An arginine on a helix of Alba, the archaeal DNA/RNA-binding protein, stands out at this site: both chains of an antibody Fv reach it. Every structure and binding effect described here is computed, not measured.

Target sequence: MSEASEAVVLIGRKPTMNYVLATTMPLSEGKTVVLKARGRAISKAVDVAQVVTRRFVQDAEIQSVSIGTEEGRVGQDGRPRSVSTIEIRIAPKKSSAKKK

Starting Fv: VH: QVQLVQSGAEVKKPGASVKVSCKASGYTFTIYLDHWVRQAPGQGLEWMGRILPLVGLTKYAPRLQDRVTMTRDTSTSTVYMELSSLRSEDTAVYYCARPANFDDPDDPSMGYWGQGTTVTVSS VL: DVVMTQSPLSLPVTLGQPASISCKSSQSIPEFGGFTLLNWFQQRPGQSPRRLIYKASSRDSGVPDRFSGSGSGTDFTLKISRVEAEDVGVYYCMQDYYFPFTFGQGTRLEIK

Predicted complex (target, then binder):
């Protein structure tokens, strides 16, 4: 698959609406968006997906949700830290017939 | 201070079109949804649709989707609602509105309202 | 479309007394983000609508605490604990969960 057909949104510390808008833009262009989040940002990633598909781009759908674990960097105590991860894939619905 | 200032009253004949403007000030225009609601004389409120000015993404009420078009001009912080093929039942006051808060995704609707634009459709 | 049905349609109230307006939806309105997306608007004579309540029970900025909203599912209520003269107008509920957004038909509040 071409990377040009997908956009990645990394969920961080900004307000939820910043990520909602960053997700809405590529979806409105017909691209698939992958939301990625780690640890405490996971809840926000789910919130972003729900707001986008429920309130902004109703012609989009959540295609898949993947969870995982990422081995963290060695912290200041010398120990590696594992962190939970999520990827949420959102794409325009194929069968949408719509008036602009 | 947030303001939504609408264009002046319009008188139209059946079959014509009308284009109402809503000029925004006091906030970052592009990132807030802009809603349109109308009210026929002595009647209740009808949601017509909305636009996100950032990308021009629209959603229209199904009853109106074949006649309504919403657009924006980001250089003037203005959204437009155009209603075509006017009928006498389109006589109404037309309002624009936007959400009160940016940071609350559960409050995406109509906290600030324009002053309204009277559109009269008569033969 | 989700139909929002208000009762009563006309509500004469004695000044200083409580008022209560019912709004029922034709479909259950699920919670979103832990809140029910149900709004109440006031329209005073000759004015634009003003939002009073959002998320079923949250008062908008500058709305007096004599206004309160409650309800879930299909049944919602706006209460005014003590009606004042400036409360005269038409009150609308609106759901903003389902597209298209839909308003109730309105309740006209008048002082007896």
């Amino acid at each position: 698959m071409s990377e040009a057909s997908e956009a990645v949104v990394l969920i961080g510390r900004k307000p939820t609406m910043n990520y909602v808008l960053a997700t809405t833009m590529p979806l409105s262009e017909g691209k698939t968006v992958v939301l990625k989040a780690r640890g405490r940002a996971i809840s926000k990633a789910v919130d972003v997906a729900q707001v986008v598909t429920r309130r902004f781009v109703q012609d989009a759908e959540i295609q898949s949700v993947s969870i995982g674990t990422e081995e963290g960097r060695v912290g200041q105590d010398g120990r590696p830290r594992s962190v939970s991860t999520i990827e949420i894939r959102i794409a325009p619905k194929k069968s949408s017939a719509k008036k602009k | 201070q947030v303001q939504l200032v609408q264009s002046g009253a319009e008188v139209k004949k059946p079959g014509a079109s009308v284009k109402v403007s809503c000029k925004a000030s006091g906030y970052t225009f592009t990132i807030y949804l802009d809603h349109w609601v109308r009210q026929a004389p002595g009647q209740g409120l009808e949601w017509m649709g909305r636009i996100l000015p950032l990308v021009g993404l629209t959603k229209y009420a199904p009853r109106l989707q074949d006649r309504v078009t919403m657009t924006r001009d980001t250089s003037t912080s203005t959204v437009y609602m155009e209603l075509s093929s006017l009928r006498s039942e389109d006589t109404a006051v037309y309002y624009c509105a936007r959400p009160a808060n940016f940071d609350d995704p559960d409050d995406p609707s109509m906290g600030y309202w324009g002053q309204g634009t009277t559109v009269t459709v008569s033969s | 479309d989700v139909v929002m049905t208000q009762s009563p349609l006309s509500l004469p109230v004695t000044l200083g007394q409580p008022a209560s307006i019912s709004c029922k939806s034709s479909q259950s309105i699920p919670e979103f983000g832990g809140f029910t997306l149900l709004n109440w608007f006031q329209q005073r004579p000759g004015q634009s609508p003003r939002r009073l309540i959002y998320k079923a029970s949250s008062r908008d900025s500058g709305v007096p605490d004599r206004f309160s909203g409650s309800g879930s599912g299909t049944d919602f209520t706006l209460k005014i604990s003590r009606v004042e003269a400036e409360d005269v107008g038409v009150y609308y509920c609106m759901q903003d969960y389902y597209f298209p957004f839909t308003f109730g038909q309105g309740t006209r509040l008048e002082i007896k």

Numbering runs sequentially along each chain, without an antibody scheme. The arginine is target Arg55, flanked by Arg54 and Phe56. At the start, the light chain covers the two arginines, while the heavy chain lies mostly against a hydrophobic patch formed by target Met17, Leu21, Met25 and Phe56.

Light-chain D96Q is predicted to diminish binding relative to the start. Asp96, in CDR-L3, holds target Arg55 through a salt bridge and a backbone hydrogen bond. The glutamine variant cannot be placed reliably on the target, so its contacts are unknown, but losing the charge pair is a likely cause.

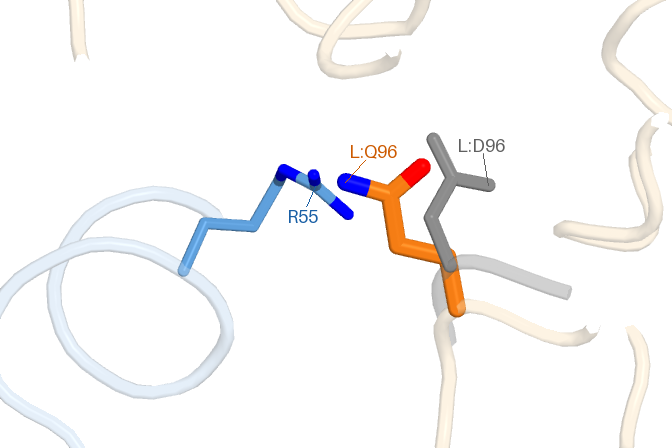
Light-chain D96Q beside target Arg55, with the old side chain gray, the new one orange and the target blue. Here and below, any dashes link polar atoms that lie close in one sampled model; a bond that most other predictions lack is treated as absent in the text.

Heavy-chain T58E makes no appreciable difference in silico. The CDR-H2 threonine has no stable partner, and glutamate only grazes Lys99 near the target's C-terminus, apparently too lightly for the opposite charges to matter.

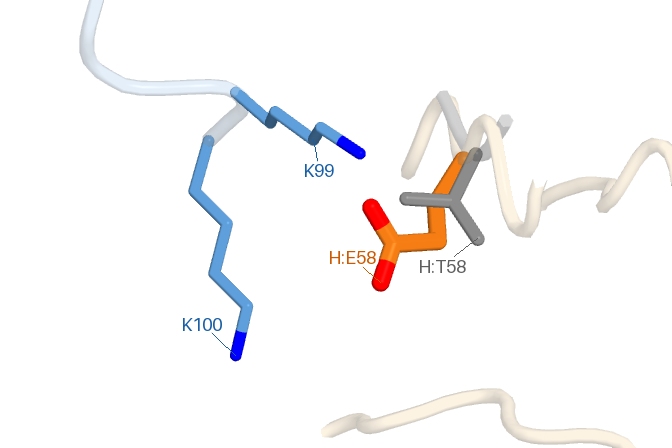
Heavy-chain T58E with target Lys99 and Lys100.

Light-chain F99H is expected to be neutral. Phe99 in CDR-L3 rests against target Gln58, whereas histidine makes no lasting contact, which suggests that this packing is worth little. The start remains the working design.

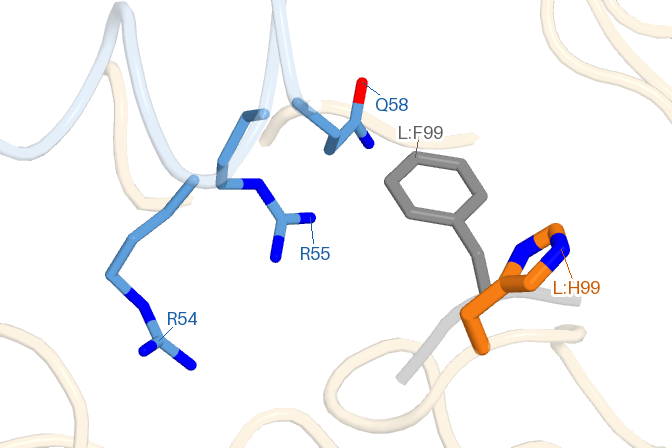
Light-chain F99H with target Arg54, Arg55 and Gln58.

Light-chain G33L outperforms the start in silico and enters the working design. Glycine at this CDR-L1 position has no steady contact, but leucine reaches target Asp47 and packs against it. The added surface probably explains the gain, even though heavy-chain Pro108 loses its contact with target Arg55.

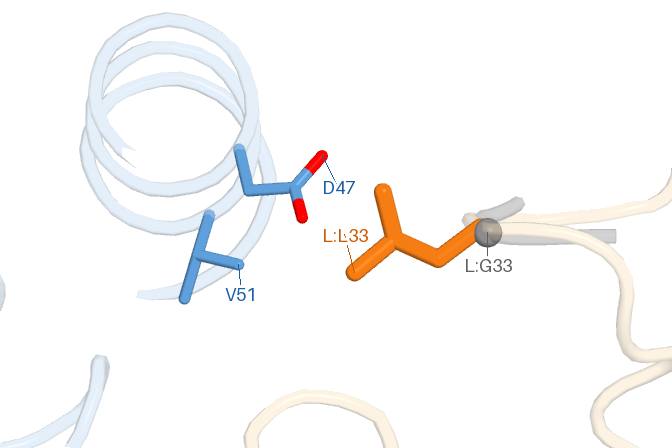
Light-chain G33L with target Asp47 and Val51.

Light-chain Y97E is predicted to diminish binding sharply. The CDR-L3 tyrosine only brushes target Arg54 and Arg55, while glutamate forms a salt bridge with Arg54; elsewhere, heavy-chain Val55 comes away from target Ser28. The contacts alone do not explain so large a drop. Perhaps desolvating a carboxylate next to light-chain Asp96 costs more than the bridge returns. Tyrosine stays.

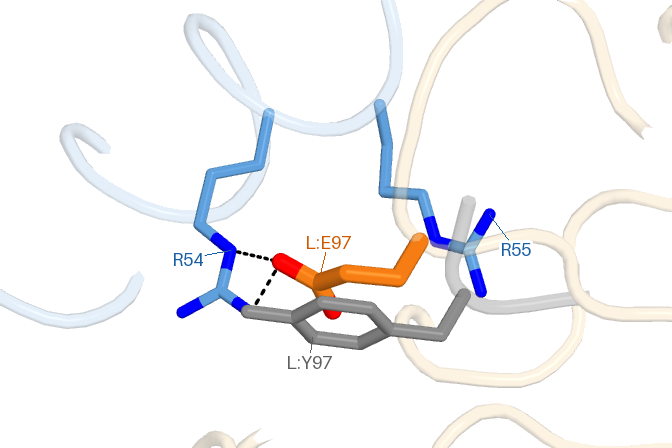
Light-chain Y97E with target Arg54 and Arg55.

Heavy-chain D106V is expected to help, and it is carried forward. Neither side chain at this CDR-H3 position contacts the target consistently, but heavy-chain Pro108 regains its packing against target Arg55. The effect therefore looks indirect, possibly a change in how the loop sits.

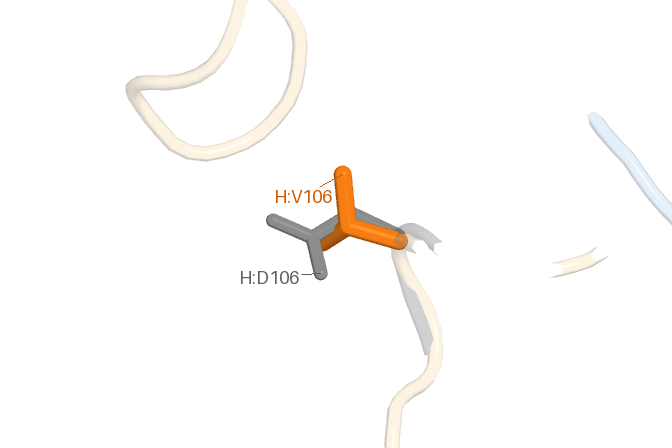
Heavy-chain D106V, with no target residue near enough to draw.

With light-chain Y97L, predicted binding is essentially unchanged. In the current working design, Tyr97 packs against target Arg54 and hydrogen-bonds to it. Leucine merely skims Arg54 and Arg55, while heavy-chain Asp103 picks up target Pro15. Tyrosine is kept, but the comparison suggests that glutamate's problem lies in its charge more than in the missing ring.

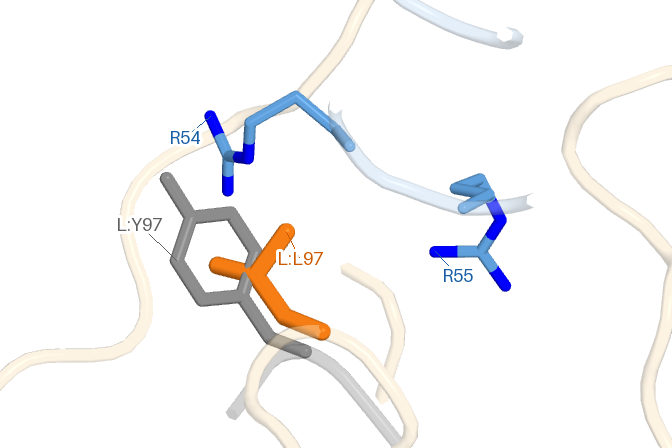
Light-chain Y97L with target Arg54 and Arg55.

Heavy-chain S109T performs on a par with the working design in silico. Neither serine nor threonine engages the target from this part of CDR-H3, so the extra methyl group has no evident role.

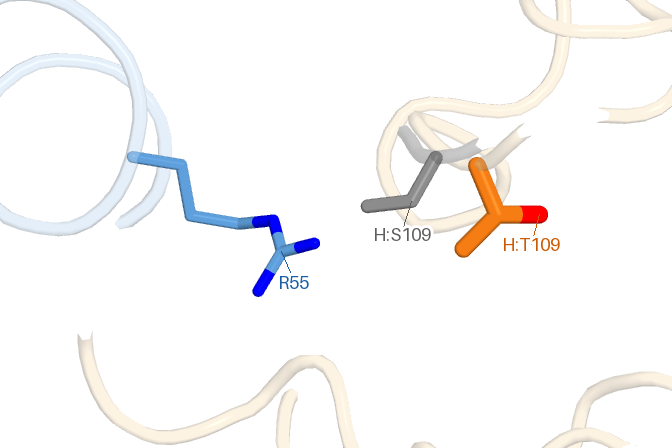
Heavy-chain S109T with target Arg55.

Heavy-chain F102G is expected neither to help nor to hurt. The CDR-H3 phenylalanine lies against target Met17 and Leu21, and glycine retains only a glancing contact with Met17. Removing a ring from a hydrophobic patch would ordinarily cost something, and the contacts do not say why it is tolerated here. Phe102 remains.

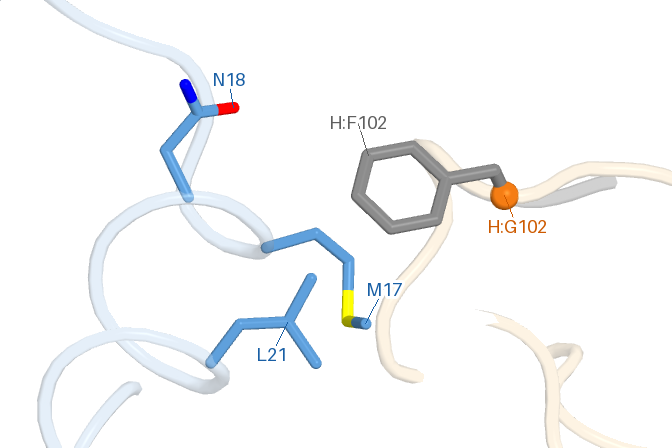
Heavy-chain F102G with target Met17, Asn18 and Leu21.

Light-chain F99W leaves predicted binding about level and is not adopted. Tryptophan touches target Gln58 more lightly than phenylalanine does. In the heavy chain, Leu52 gains packing with target Leu21 and Lys59 with target Gln58, while Leu57 loses target Val57. Given the histidine result as well, position 99 seems indifferent to which ring it carries.

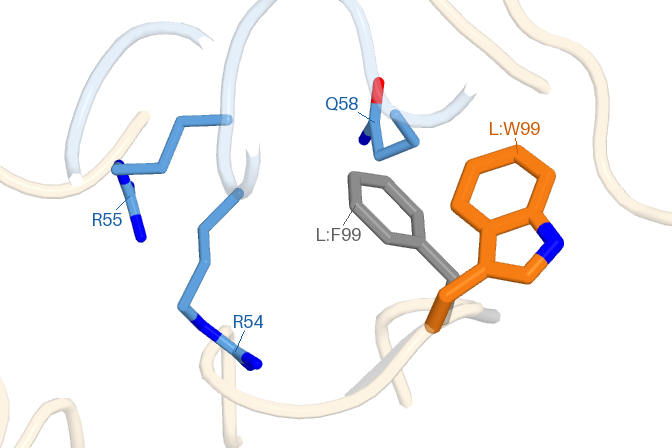
Light-chain F99W with target Arg54, Arg55 and Gln58.

Heavy-chain R50L underperforms in silico. From CDR-H2, Arg50 hydrogen-bonds to the backbone of target Arg55 and Phe56, and also to Gln58. Leucine is shorter, has no side-chain donors and makes no stable contact. Heavy-chain Ile31, Leu57 and Phe102 lose packing too. New contacts from heavy-chain Tyr32 to target Met17 and heavy-chain Lys59 to target Gln58 evidently do not compensate. Arginine, which stays, probably suits the exposed carbonyls at the end of the target helix.

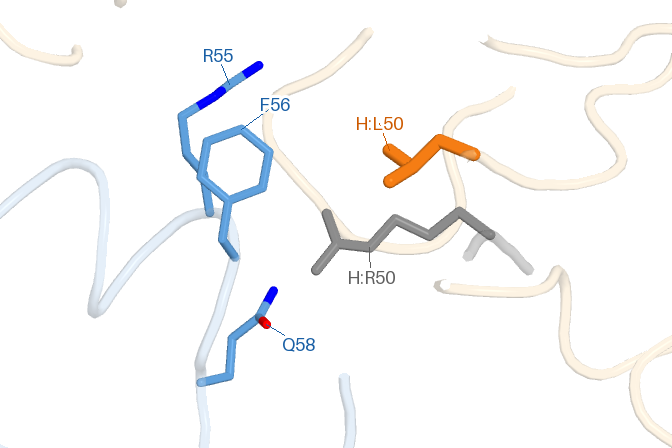
Heavy-chain R50L with target Arg55, Phe56 and Gln58.

For heavy-chain L57I, the prediction is no real change. Leucine in this CDR-H2 position leans on target Val57, and isoleucine on target Ser28. One peripheral contact appears to replace another, and leucine is retained.

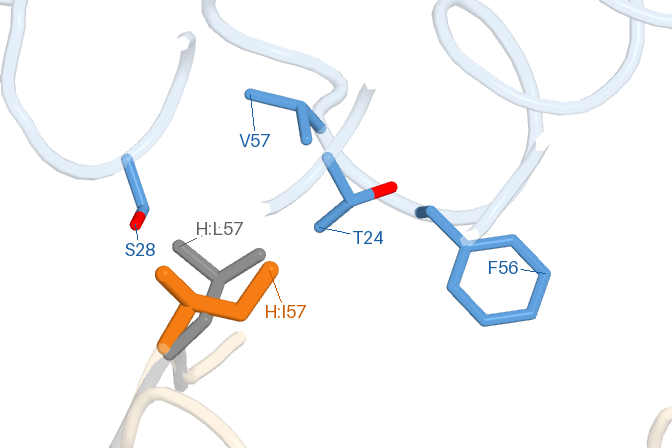
Heavy-chain L57I with target Thr24, Ser28, Phe56 and Val57.

Heavy-chain D34M/P108L is predicted to boost binding, and both mutations join the working design. Position 34 in CDR-H1 has no steady target contact before or after. In CDR-H3, Pro108 packs against target Arg55 alone, whereas leucine covers Phe56 as well. Heavy-chain Val106 gains a backbone hydrogen bond to target Arg55, and heavy-chain Leu52 and Leu54 settle onto target Leu21, although heavy-chain Leu57 slips off target Val57. The broader packing of Leu108 is a plausible explanation, but neither mutation is tested alone, so the credit belongs to the pair.

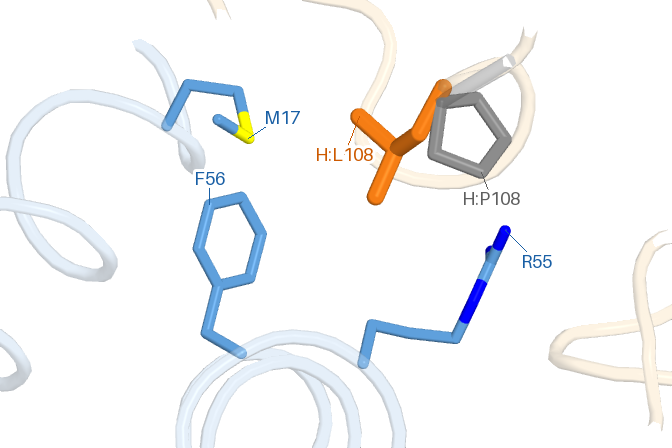
Heavy-chain P108L with target Met17, Arg55 and Phe56.

The variant heavy-chain N101D/light-chain Y98H roughly matches the working design in silico and is set aside. These CDR-H3 and CDR-L3 positions lack persistent target contacts in either form. Light-chain Phe99 loses its packing with target Gln58, another sign that this contact is dispensable.

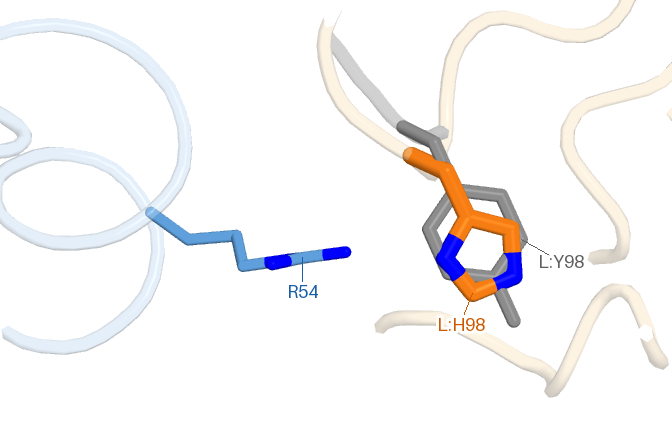
Light-chain Y98H with target Arg54.

Heavy-chain L57Y is expected to hurt. By now Leu57 only grazes target Thr24, Phe56 and Val57, and tyrosine actually packs against Val57, so the contacts do not account for the loss. Since isoleucine is tolerated, the larger, more polar ring may be harder to accommodate.

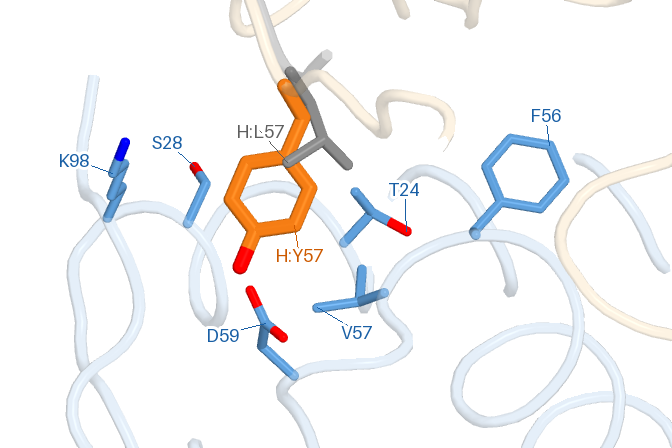
Heavy-chain L57Y with target Thr24, Ser28, Phe56, Val57, Asp59 and Lys98.

The best design overall combines light-chain G33L with heavy-chain D34M/D106V/P108L. It far outperforms the start in silico, and its interface is modelled with confidence.

Final Fv: VH: QVQLVQSGAEVKKPGASVKVSCKASGYTFTIYLMHWVRQAPGQGLEWMGRILPLVGLTKYAPRLQDRVTMTRDTSTSTVYMELSSLRSEDTAVYYCARPANFDDPVDLSMGYWGQGTTVTVSS VL: DVVMTQSPLSLPVTLGQPASISCKSSQSIPEFLGFTLLNWFQQRPGQSPRRLIYKASSRDSGVPDRFSGSGSGTDFTLKISRVEAEDVGVYYCMQDYYFPFTFGQGTRLEIK

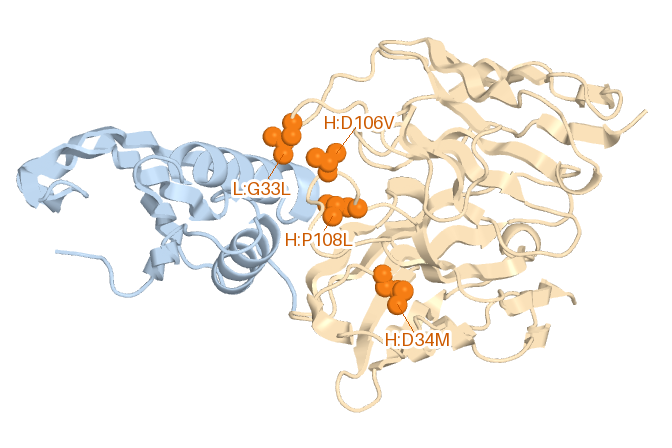
The final complex, with the target pale blue, the binder pale orange and side chains that differ from the start as orange spheres.

The predictions favor a binder that surrounds target Arg55 and the end of its helix. That means an acidic side chain at light-chain 96 for the salt bridge and an arginine at heavy-chain 50 for the backbone hydrogen bonds. They also favor leucine at light-chain 33 against target Asp47, valine over aspartate at heavy-chain 106, and heavy-chain Leu108 across target Arg55 and Phe56, together with heavy-chain Met34.

Light-chain Phe32 lies along the same helix, and heavy-chain Ile31, Leu33, Leu52, Leu54, Val55 and Pro105 cover the hydrophobic patch. Nonpolar side chains look appropriate at these positions, though no variant tests them. Light-chain 99 and heavy-chain 102 are more forgiving than their contacts imply, and light-chain 97 accepts either tyrosine or leucine. The changes to avoid, by these predictions, are glutamate at light-chain 97, tyrosine in place of an aliphatic residue at heavy-chain 57, and loss of the charged side chains at light-chain 96 and heavy-chain 50.